# A nanobody on a DUF4365 domain: reading the interface one substitution at a time

## The starting design and how it sits

The target is a DUF4365 domain-containing protein from Bacillales, and the binder is a nanobody. Everything here, structures and outcomes alike, is a computer model's prediction of binding, not a laboratory measurement. Numbering runs sequentially along each chain.

Target sequence: TFLEGGLNQKVATNISNGKLERIAVAAVKAEANKPSSLLNANISEGDKGISFDGEILVFKDHSESVDSLIGKVPVQVKGTLVDSFSQGKRTFPLGLDHYRNYYNSNGVVLFVVEILKTGETKIFYKQLLPKELREIIKCYGEVKNQKQRSVTLRPLSETSLDAVCRRFIHESKKQPPILIENNPFNPWC

Starting binder sequence: EVQLQESGGGLVQAGGSLRLSCAASGSISPNAIMGWYRQAPGKQREVVAVIFSNGQALYVDSVKGRFTISRDNAKNTVYLQMNSLKPEDTAVYYCNVKQGNYLDNAEWGKGTLVTVSS

Backbone model:
């Protein structure tokens, strides 16, 4: 007699936050490991570190030697269980302490990975660069005195992880900390 | 503002070892990249090794297996252990600190000369 019973993927309503995080990190690493990719991802699954889970190294060629390294991208990866994938942009709640930590690290690319009960994933991203981070901290943390502010993320499927990382490095060069600290704060939020 | 002080250079015979040190004064960001570069006579400065704040290290192929970069975050100091030295390793060695996510903008030390005789 043939065994009845779908695989347990239909029943995973109590998946731990740790498991969700590991699934999410694996999804981002899989993008970095595509054969055409010039990335090397070093992202921790169980060790949170200071405010981000690791970094993605970006190379100019496949040698991955230090002389082909063009920069690094601090990353944070969040996993969230969903009933169905968001279409288009999605928002994610984020505490002001996270924004402060990201600013102190000269920016971050935040990934939110939506996870279905089946284990299927959809990756969303947001490049959080120092200029925007400073504005969020000043406006929402200081002027409005808020504890959190939601971030809006886009589907990674609209682009590539390589493109996101290269754009982050390119834009980071325009935003050194000394230049940002000298810009006037806009109180209009 | 960061100032860098290299030490440990000198004259050594081929096959020998040297350990370079570079102490940084001032404030260093938690995700700063520290590195060693070298410039041989008549050549452009080239990267030798970098080390990230989490301890991950990358090397140029010509020194892999012979050189080891390390850092002490509490002392803001980066080290280069150079073993099995060859005459072609002769150069002025510079340390640097990059406090952004890109490699173009750095604070540099003044350099320390390493001479490897045959």
């Amino acid at each position: 007699t043939f065994l009845e019973g779908g695989l347990n993927q239909k029943v995973a309503t109590n998946i731990s936050n740790g498991k969700l995080e590991r699934i999410a990190v694996a999804a981002v690493k899989a993008e970095a490991n595509k054969p055409s990719s010039l990335l090397n991802a070093n992202i921790s699954e169980g060790d949170k570190g200071i405010s981000f889970d690791g970094e993605i190294l970006v190379f100019k060629d496949h040698s991955e030697s230090v002389d082909s390294l063009i920069g690094k991208v601090p990353v944070q990866v969040k996993g969230t269980l969903v009933d169905s994938f968001s279409q288009g942009k999605r928002t994610f709640p984020l505490g002001l302490d996270h924004y402060r930590n990201y600013y102190n690290s000269n920016g971050v690319v935040l990934f939110v990975v939506e996870i279905l009960k089946t284990g299927e994933t959809k990756i969303f991203y947001k490049q959080l660069l120092p200029k925007e981070l400073r504005e969020i901290i000043k406006c929402y943390g200081e002027v409005k005195n808020q504890k959190q502010r939601s971030v809006t993320l886009r589907p990674l499927s609209e682009t590539s992880l390589d493109a996101v990382c290269r754009r982050f490095i390119h834009e980071s060069k325009k935003q050194p900390p000394i230049l940002i600290e000298n810009n006037p704060f806009n109180p209009w939020c | 503002e960061v100032q860098l002080q290299e030490s440990g250079g000198g004259l050594v015979q081929a096959g020998g070892s040297l350990r370079l040190s570079c102490a940084a004064s001032g404030s260093i960001s938690p995700n700063a990249i520290m590195g060693w570069y070298r410039q041989a006579p008549g050549k452009q400065r080239e990267v030798v090794a970098v080390i990230f704040s989490n301890g991950q290290a990358l090397y140029v192929d010509s020194v892999k297996g012979r050189f080891t970069i390390s850092r002490d975050n509490a002392k803001n100091t980066v080290y280069l252990q150079m073993n099995s030295l060859k005459p072609e390793d002769t150069a002025v060695y510079y340390c640097n600190v990059k406090q952004g996510n890109y490699l173009d903008n750095a604070e540099w030390g003044k350099g320390t000369l390493v001479t490897v005789s045959s």

The binder lies across target strands and the helix that carries Ser172 and Lys173. From CDR1, Asn31 hydrogen-bonds to target Lys72 and Ser105, while Ile33 packs against Lys72. From CDR2, Phe52 covers target Leu57 and Lys72, Gln56 hydrogen-bonds to Asn42, and Leu58 sits among Phe59, Val66 and Leu69. From CDR3, Asn101 pairs backbone to backbone with Lys72, Tyr102 rests on Ser172 and Lys173, and Leu103 meets Leu69.

Each trial changes the best design so far, called the incumbent, and is compared with it.

## CDR1, CDR2 and the tip of CDR3

**Trial 1.** Assess whether the Asn31Pro + Tyr102Arg variant is likely to gain or lose affinity for the target.

Result: Likely to lose affinity, and by a large predicted margin; the incumbent stays. Asn31 had been bonding to target Lys72 and Ser105, and Tyr102 had been lying on Ser172 and Lys173. The model cannot place either replacement reliably, so there are no new contacts to read. One likely factor is charge: Arg102 brings a positive group towards the positive Lys173.

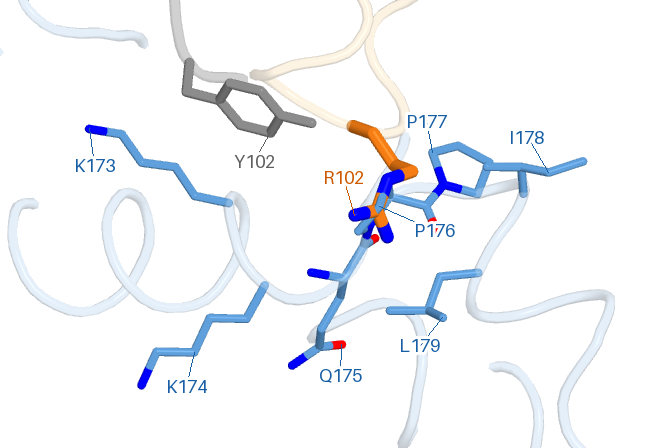
Close-up of Tyr102Arg laid onto the earlier design's pose, with the old side chain gray, the new one orange and target residues, including Lys173 and Lys174, blue. Each close-up shows one of several predicted models, with close polar atoms joined by dashes; the discussion ignores those that don't recur across predictions.

**Trial 2.** Does the Ser29Asp + Phe52Leu variant outperform the incumbent at binding?

Result: No, it is predicted to underperform badly, and the incumbent stays. Ser29 had only a marginal contact with target Asn106, whereas Phe52 was packed on Leu57 and Lys72. Neither new residue gets a dependable position. Leucine is smaller than phenylalanine and not aromatic, so lost coverage at position 52 may contribute, though the pair cannot be separated.

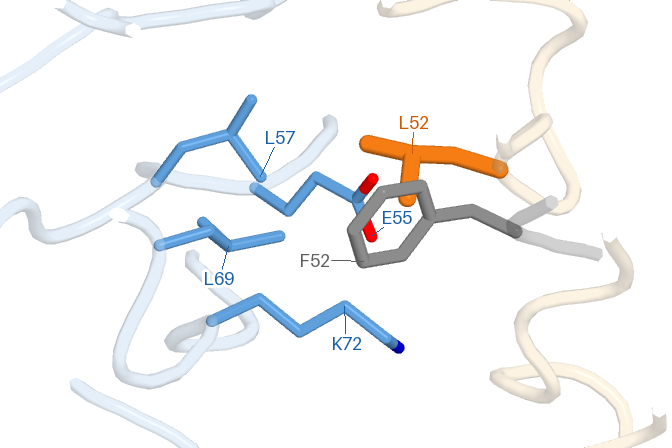
Close-up of Phe52Leu near target residues Glu55, Leu57, Leu69 and Lys72.

**Trial 3.** Does the Leu103Ile variant lose affinity for the target?

Result: No, it is predicted to gain affinity, and Ile103 is carried forward. Leu103 packed on target Leu69; Ile103 touches both Leu69 and Ile70, and the binder's Phe52 now reaches Leu69 too. The wider nonpolar contact is a plausible reason. As the only substitution, this one earns the predicted gain by itself.

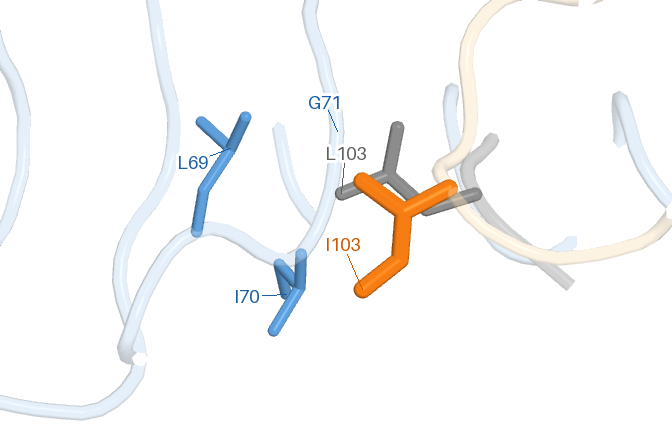
Close-up of Leu103Ile beside target residues Leu69, Ile70 and Gly71.

## The CDR3 tip, Lys173 and the CDR2 edge

**Trial 4.** Is Ser53Gln + Tyr102Leu likely to strengthen binding?

Result: No, it probably weakens it, with a large predicted drop; the incumbent stays. Ser53 had slight contact with target Ile50 and Glu55, and Tyr102 packed on Ser172 and Lys173. Both replacements lack a lasting partner. Asn101 also loses its backbone pairing with Lys72, and Ile103 leaves Leu69. Leucine has no polar or charged group to offer Lys173, which may be part of the problem.

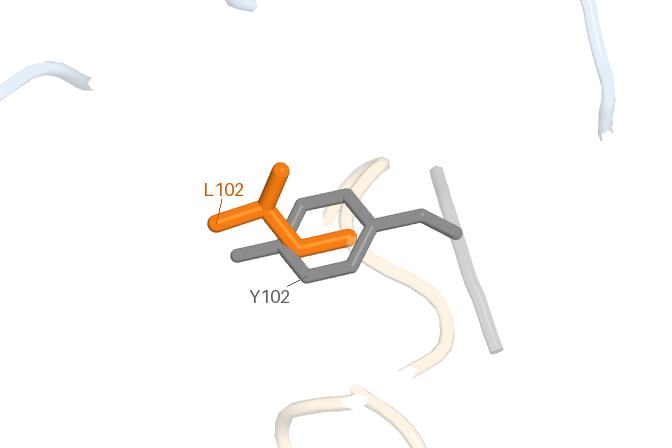
Close-up of Tyr102Leu, with the old binder laid onto the new pose and no target residue close enough to be drawn.

**Trial 5.** If we swap in the Gln56Arg + Gln99Asn + Tyr102Thr + Asp104Leu variant, does the binder hold onto the target any differently?

Result: Yes, it is predicted to lose its hold, by a wide margin, and the incumbent stays. Before the change, Gln56 bonds to target Asn42, the backbone of Gln99 bonds to Asn106, Tyr102 packs on Ser172 and Lys173, and Asp104 forms a salt bridge with Lys173. None of the four new residues is placed with confidence. Uncharged Leu104 cannot pair with Lys173, a likely cost, but four simultaneous changes leave the blame shared.

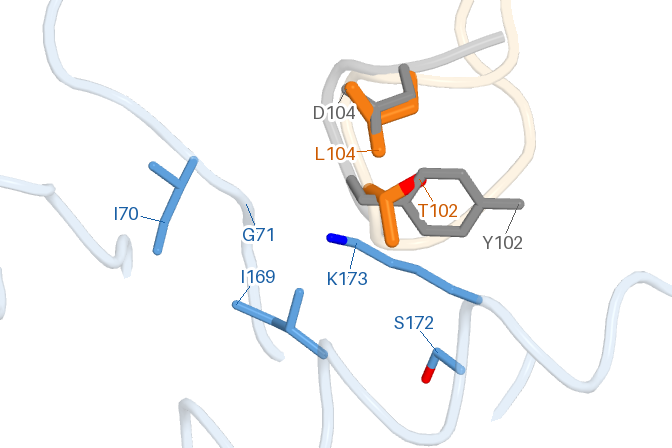
Close-up of Tyr102Thr and Asp104Leu near target residues Ile169, Ser172 and Lys173.

**Trial 6.** Assess whether the Gln56Arg + Tyr102Asp variant is likely to gain or lose affinity for the target.

Result: Likely to gain affinity, so Arg56 and Asp102 are both carried forward. Arg56 exchanges the hydrogen bond to target Asn42 for one to Asn40. Asp102 gives up Ser172 but still packs on Lys173, while Phe52 loses Leu69. An acid beside a lysine is favorable in charge, which may help, although the trial does not show which substitution matters more.

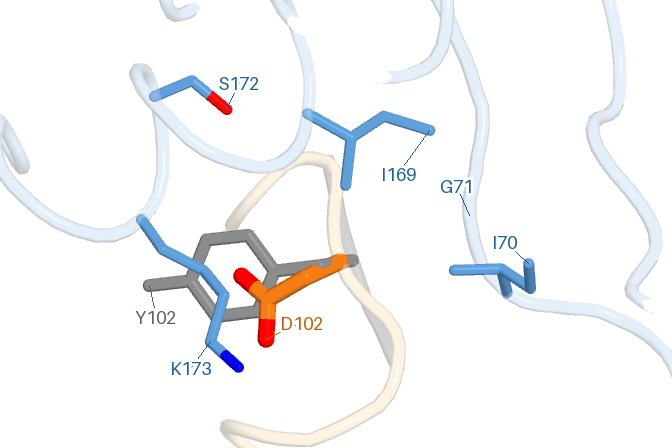
Close-up of Tyr102Asp near target residues Ile169, Ser172 and Lys173.

**Trial 7.** Does the Asp104Glu + Asn105Asp variant outperform the incumbent at binding?

Result: No, the prediction is that it underperforms, and the incumbent stays. Glu104 keeps the salt bridge to target Lys173 but not the packing that Asp104 had there. Asp105 finds no stable partner, where Asn105 had a faint contact with Lys173. Elsewhere, Tyr59 gains a backbone hydrogen bond to Ser65 and Asn101 loses its packing on Pro74. These modest shifts do not clearly account for the result.

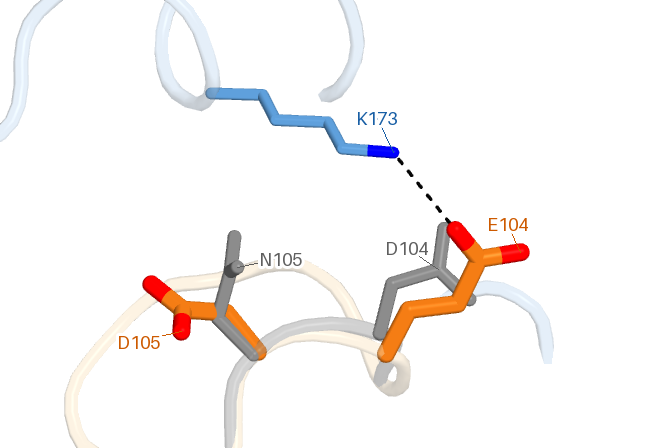
Close-up of Asp104Glu and Asn105Asp beside target Lys173.

**Trial 8.** Does the Asn54Asp + Arg56Gln variant lose affinity for the target?

Result: Yes, a large loss of affinity is predicted, and the incumbent stays. Asp54 gains a hydrogen bond to target Asn42, and Gln56 bonds to Asn42 where Arg56 had bonded to Asn40. Tyr59 gains backbone pairing with Val66, but Asn101 loses a hydrogen bond to Lys72. On paper this is a fair exchange, so the contacts leave the size of the drop unexplained.

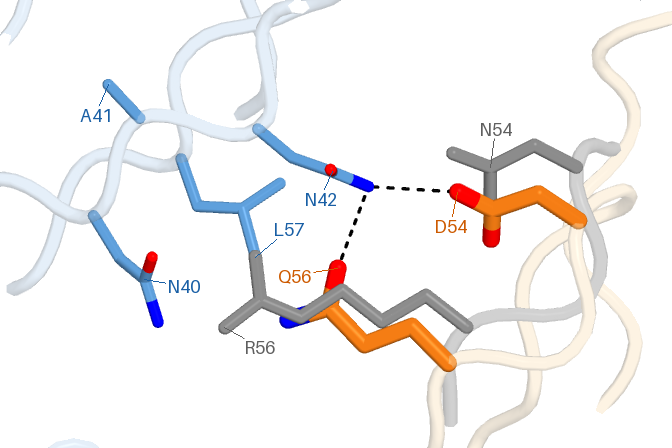
Close-up of Arg56Gln and Asn54Asp near target residues Asn40, Asn42 and Leu57.

**Trial 9.** Is Arg56Gln + Lys98Thr + Asp104Glu + Asn105Asp likely to strengthen binding?

Result: Yes, likely, and all four substitutions are carried forward. Gln56 returns to target Asn42. Position 98 has no steady target contact before or after. Glu104 lets go of Lys173, but Asp105 now packs on it and forms a salt bridge, and Asp102 adds its own salt bridge plus packing on Ile169. Asn101 gives up Pro74 and Phe168. Pairing acids with Lys173 is the likeliest benefit. Since Glu104 and Asp105 fared worse in Trial 7, their value seems to depend on the surrounding residues.

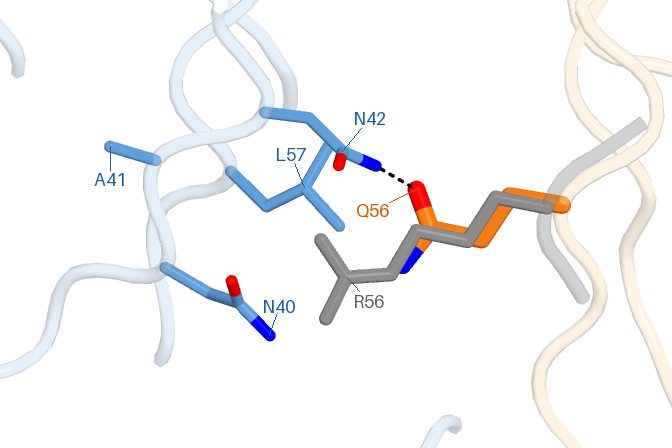
Close-up of Arg56Gln near target residues Asn40, Asn42 and Leu57.

## Ile33, Gln56 and Leu58 against the strands

**Trial 10.** If we swap in the Ile33Arg + Gln56Asn variant, does the binder hold onto the target any differently?

Result: Yes, it is predicted to lose hold heavily, and the incumbent stays. Ile33 packed on target Lys72; Arg33 makes only a glancing contact with Leu69. Asn56 keeps the hydrogen bond to Asn42 and packs there as well. In CDR3, the Gly100 backbone bond to Lys72 disappears, as does some packing by Asp102 and Asp105, while Asn101 regains Pro74 and Phe168. Placing a positive arginine near Lys72 is a probable cost.

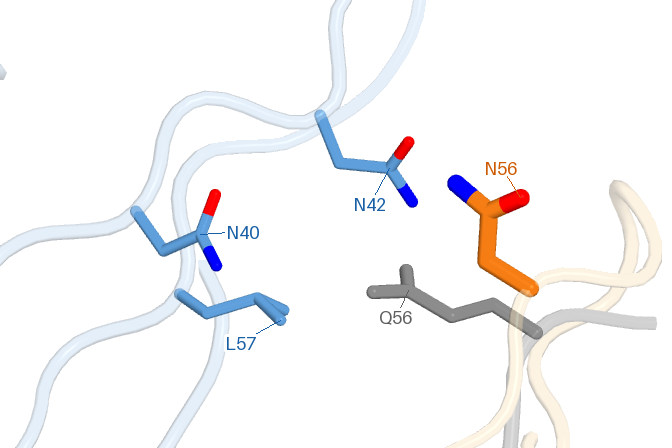
Close-up of Gln56Asn near target residues Asn40, Asn42 and Leu57.

**Trial 11.** Assess whether the Gln56Phe variant is likely to gain or lose affinity for the target.

Result: Likely neither; predicted affinity roughly holds, and the incumbent stays. Gln56 hydrogen-bonds to target Asn42, while Phe56 packs on Asn42 and Leu57 instead. Nonpolar contact with Leu57 may make up for the missing hydrogen bond.

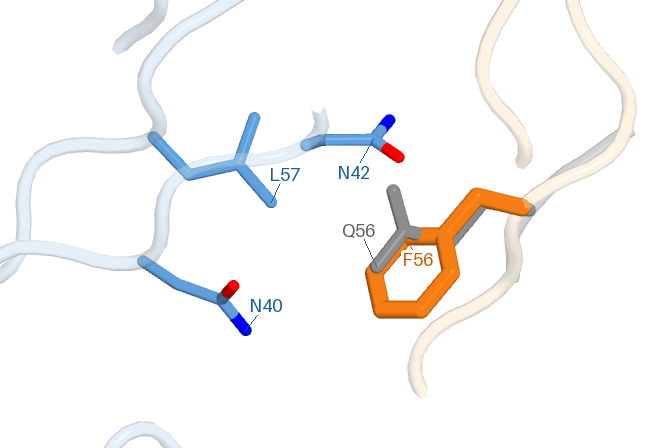
Close-up of Gln56Phe near target residues Asn40, Asn42 and Leu57.

**Trial 12.** Does the Leu58Phe variant outperform the incumbent at binding?

Result: No, it is predicted to underperform by a wide margin, and the incumbent stays. Leu58 packs on target Phe59 and Val66; Phe58 keeps Val66 but trades Phe59 for Leu57. Both side chains are nonpolar, so the larger size of phenylalanine is the likelier difficulty. With no other change present, the predicted loss belongs to this substitution.

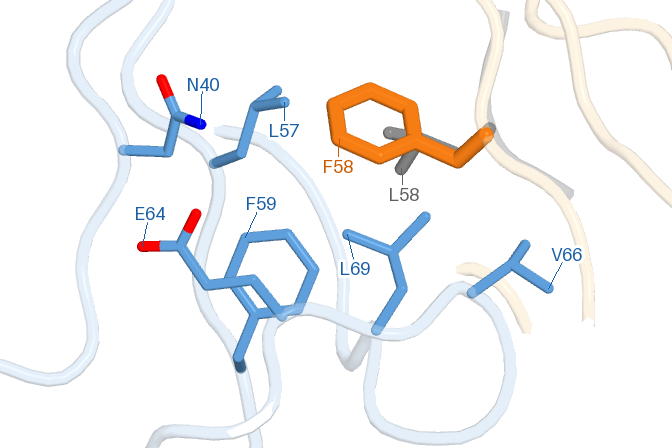
Close-up of Leu58Phe among target residues Leu57, Phe59, Val66 and Leu69.

## CDR3 as a unit

**Trial 13.** Does the Gln99Asn + Asp102Tyr + Ile103Leu + Glu104Asp variant lose affinity for the target?

Result: Yes, affinity is predicted to fall, and the incumbent stays. Asn99 and Leu103 keep the contacts of the residues they replace, and position 104 has no steady contact either way. Tyr102 packs on target Ile70, Ile169 and Lys173 but cannot form the salt bridge Asp102 had. Asp105 also loses its packing on Lys173, and Asn101 its hydrogen bond to Ser172. The missing charge pair is a reasonable suspect within a group of four.

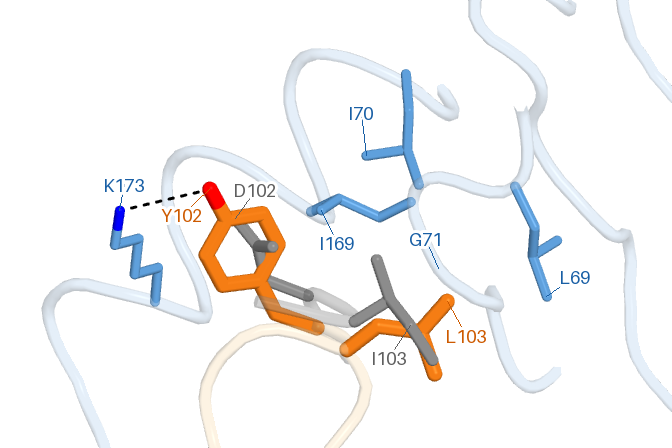
Close-up of Asp102Tyr and Ile103Leu near target residues Leu69, Ile70, Ile169 and Lys173.

## The CDR1 tip and the CDR2 face

**Trial 14.** Is Pro30Val + Asn31Phe likely to strengthen binding?

Result: No, probably neutral, so the incumbent stays. Position 30 has little contact before and none that lasts after. Asn31 hydrogen-bonds through its side chain to target Glu55 and the backbone of Ser105; Phe31 loses both but packs on the target's Ile50, Phe52 and Ser105. Its backbone bond to Lys72 remains, though Gly100 loses its own. Added aromatic packing may offset the lost polar contacts.

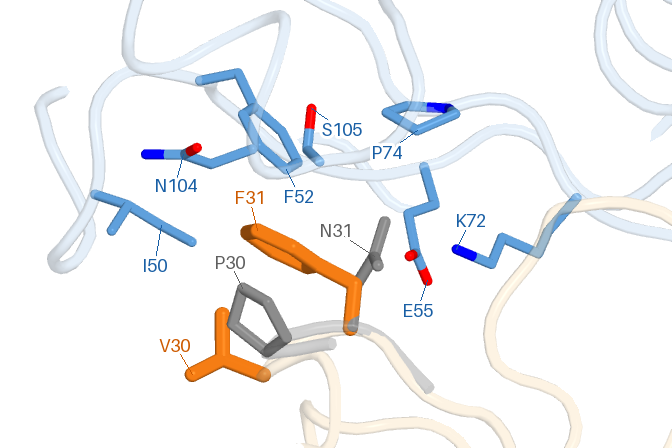
Close-up of Asn31Phe and Pro30Val near target residues Ile50, Phe52, Glu55 and Ser105.

**Trial 15.** If we swap in the Phe52Ser + Leu58Ile variant, does the binder hold onto the target any differently?

Result: Yes, the model expects it to lose some of its hold, and the incumbent stays. Phe52 packs on target Leu57; Ser52 instead hydrogen-bonds to Glu55. Ile58 keeps Phe59 and Val66 and adds Leu57. Gln56 loses its bond to Asn42, and Asp105 its packing on Lys173. Small, polar Ser52 gives up nonpolar cover, which may outweigh its new bond.

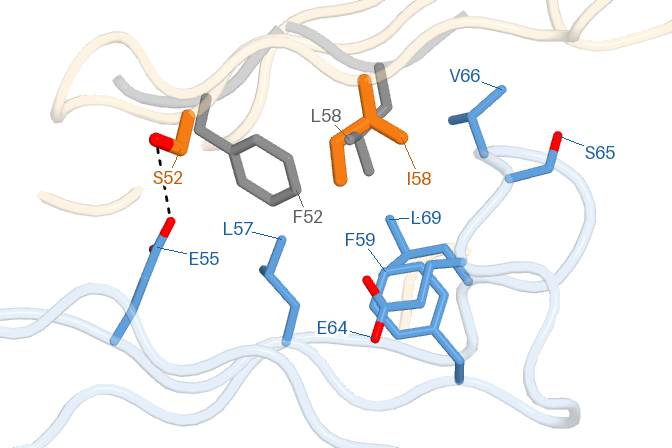
Close-up of Leu58Ile and Phe52Ser near target residues Glu55, Leu57, Phe59 and Val66.

## The design that stands at the end

The overall best is the Trial 9 design, predicted to be far better than the start. It differs by Lys98Thr, Tyr102Asp, Leu103Ile, Asp104Glu and Asn105Asp.

Final binder sequence: EVQLQESGGGLVQAGGSLRLSCAASGSISPNAIMGWYRQAPGKQREVVAVIFSNGQALYVDSVKGRFTISRDNAKNTVYLQMNSLKPEDTAVYYCNVTQGNDIEDAEWGKGTLVTVSS

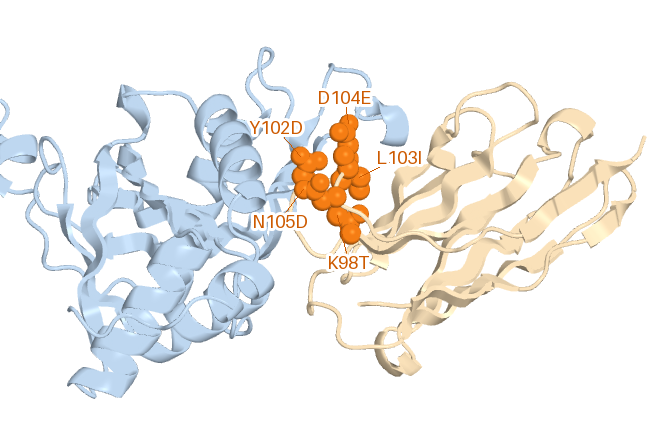
The whole final complex, with the target pale blue, the binder pale orange and the side chains that differ from the start shown as orange spheres.

## What this target wants from a binder

The predictions favor acids facing target Lys173. Asp102 and Asp105 both form salt bridges there in the final design, while arginine, leucine, threonine and tyrosine at 102 all appear in losing combinations. Asp105 helps only in some company, so it is best judged together with its neighbors.

They also favor a nonpolar residue at 103, against Leu69 and Ile70, with isoleucine ahead of leucine when tested alone in the starting design. At 58, leucine suits the patch around Phe59 and Val66; phenylalanine alone costs a lot, and isoleucine is tested only in a losing pair. At 52, an aromatic side chain over Leu57 looks preferable, since leucine and serine both sit in losing pairs. At 33, a nonpolar residue beside Lys72 seems safer than arginine, again judged from a pair.

Position 56 is more forgiving: glutamine and phenylalanine are predicted to perform alike. Position 31 accepts phenylalanine alongside Val30, while proline there appears only in a losing pair. Asn101, never substituted, links Lys72, Ser172 and Asn106 in the final model and is sensibly left alone.

Above all, the predictions advise against positive charge near Lys72 or Lys173, and against extra bulk at position 58.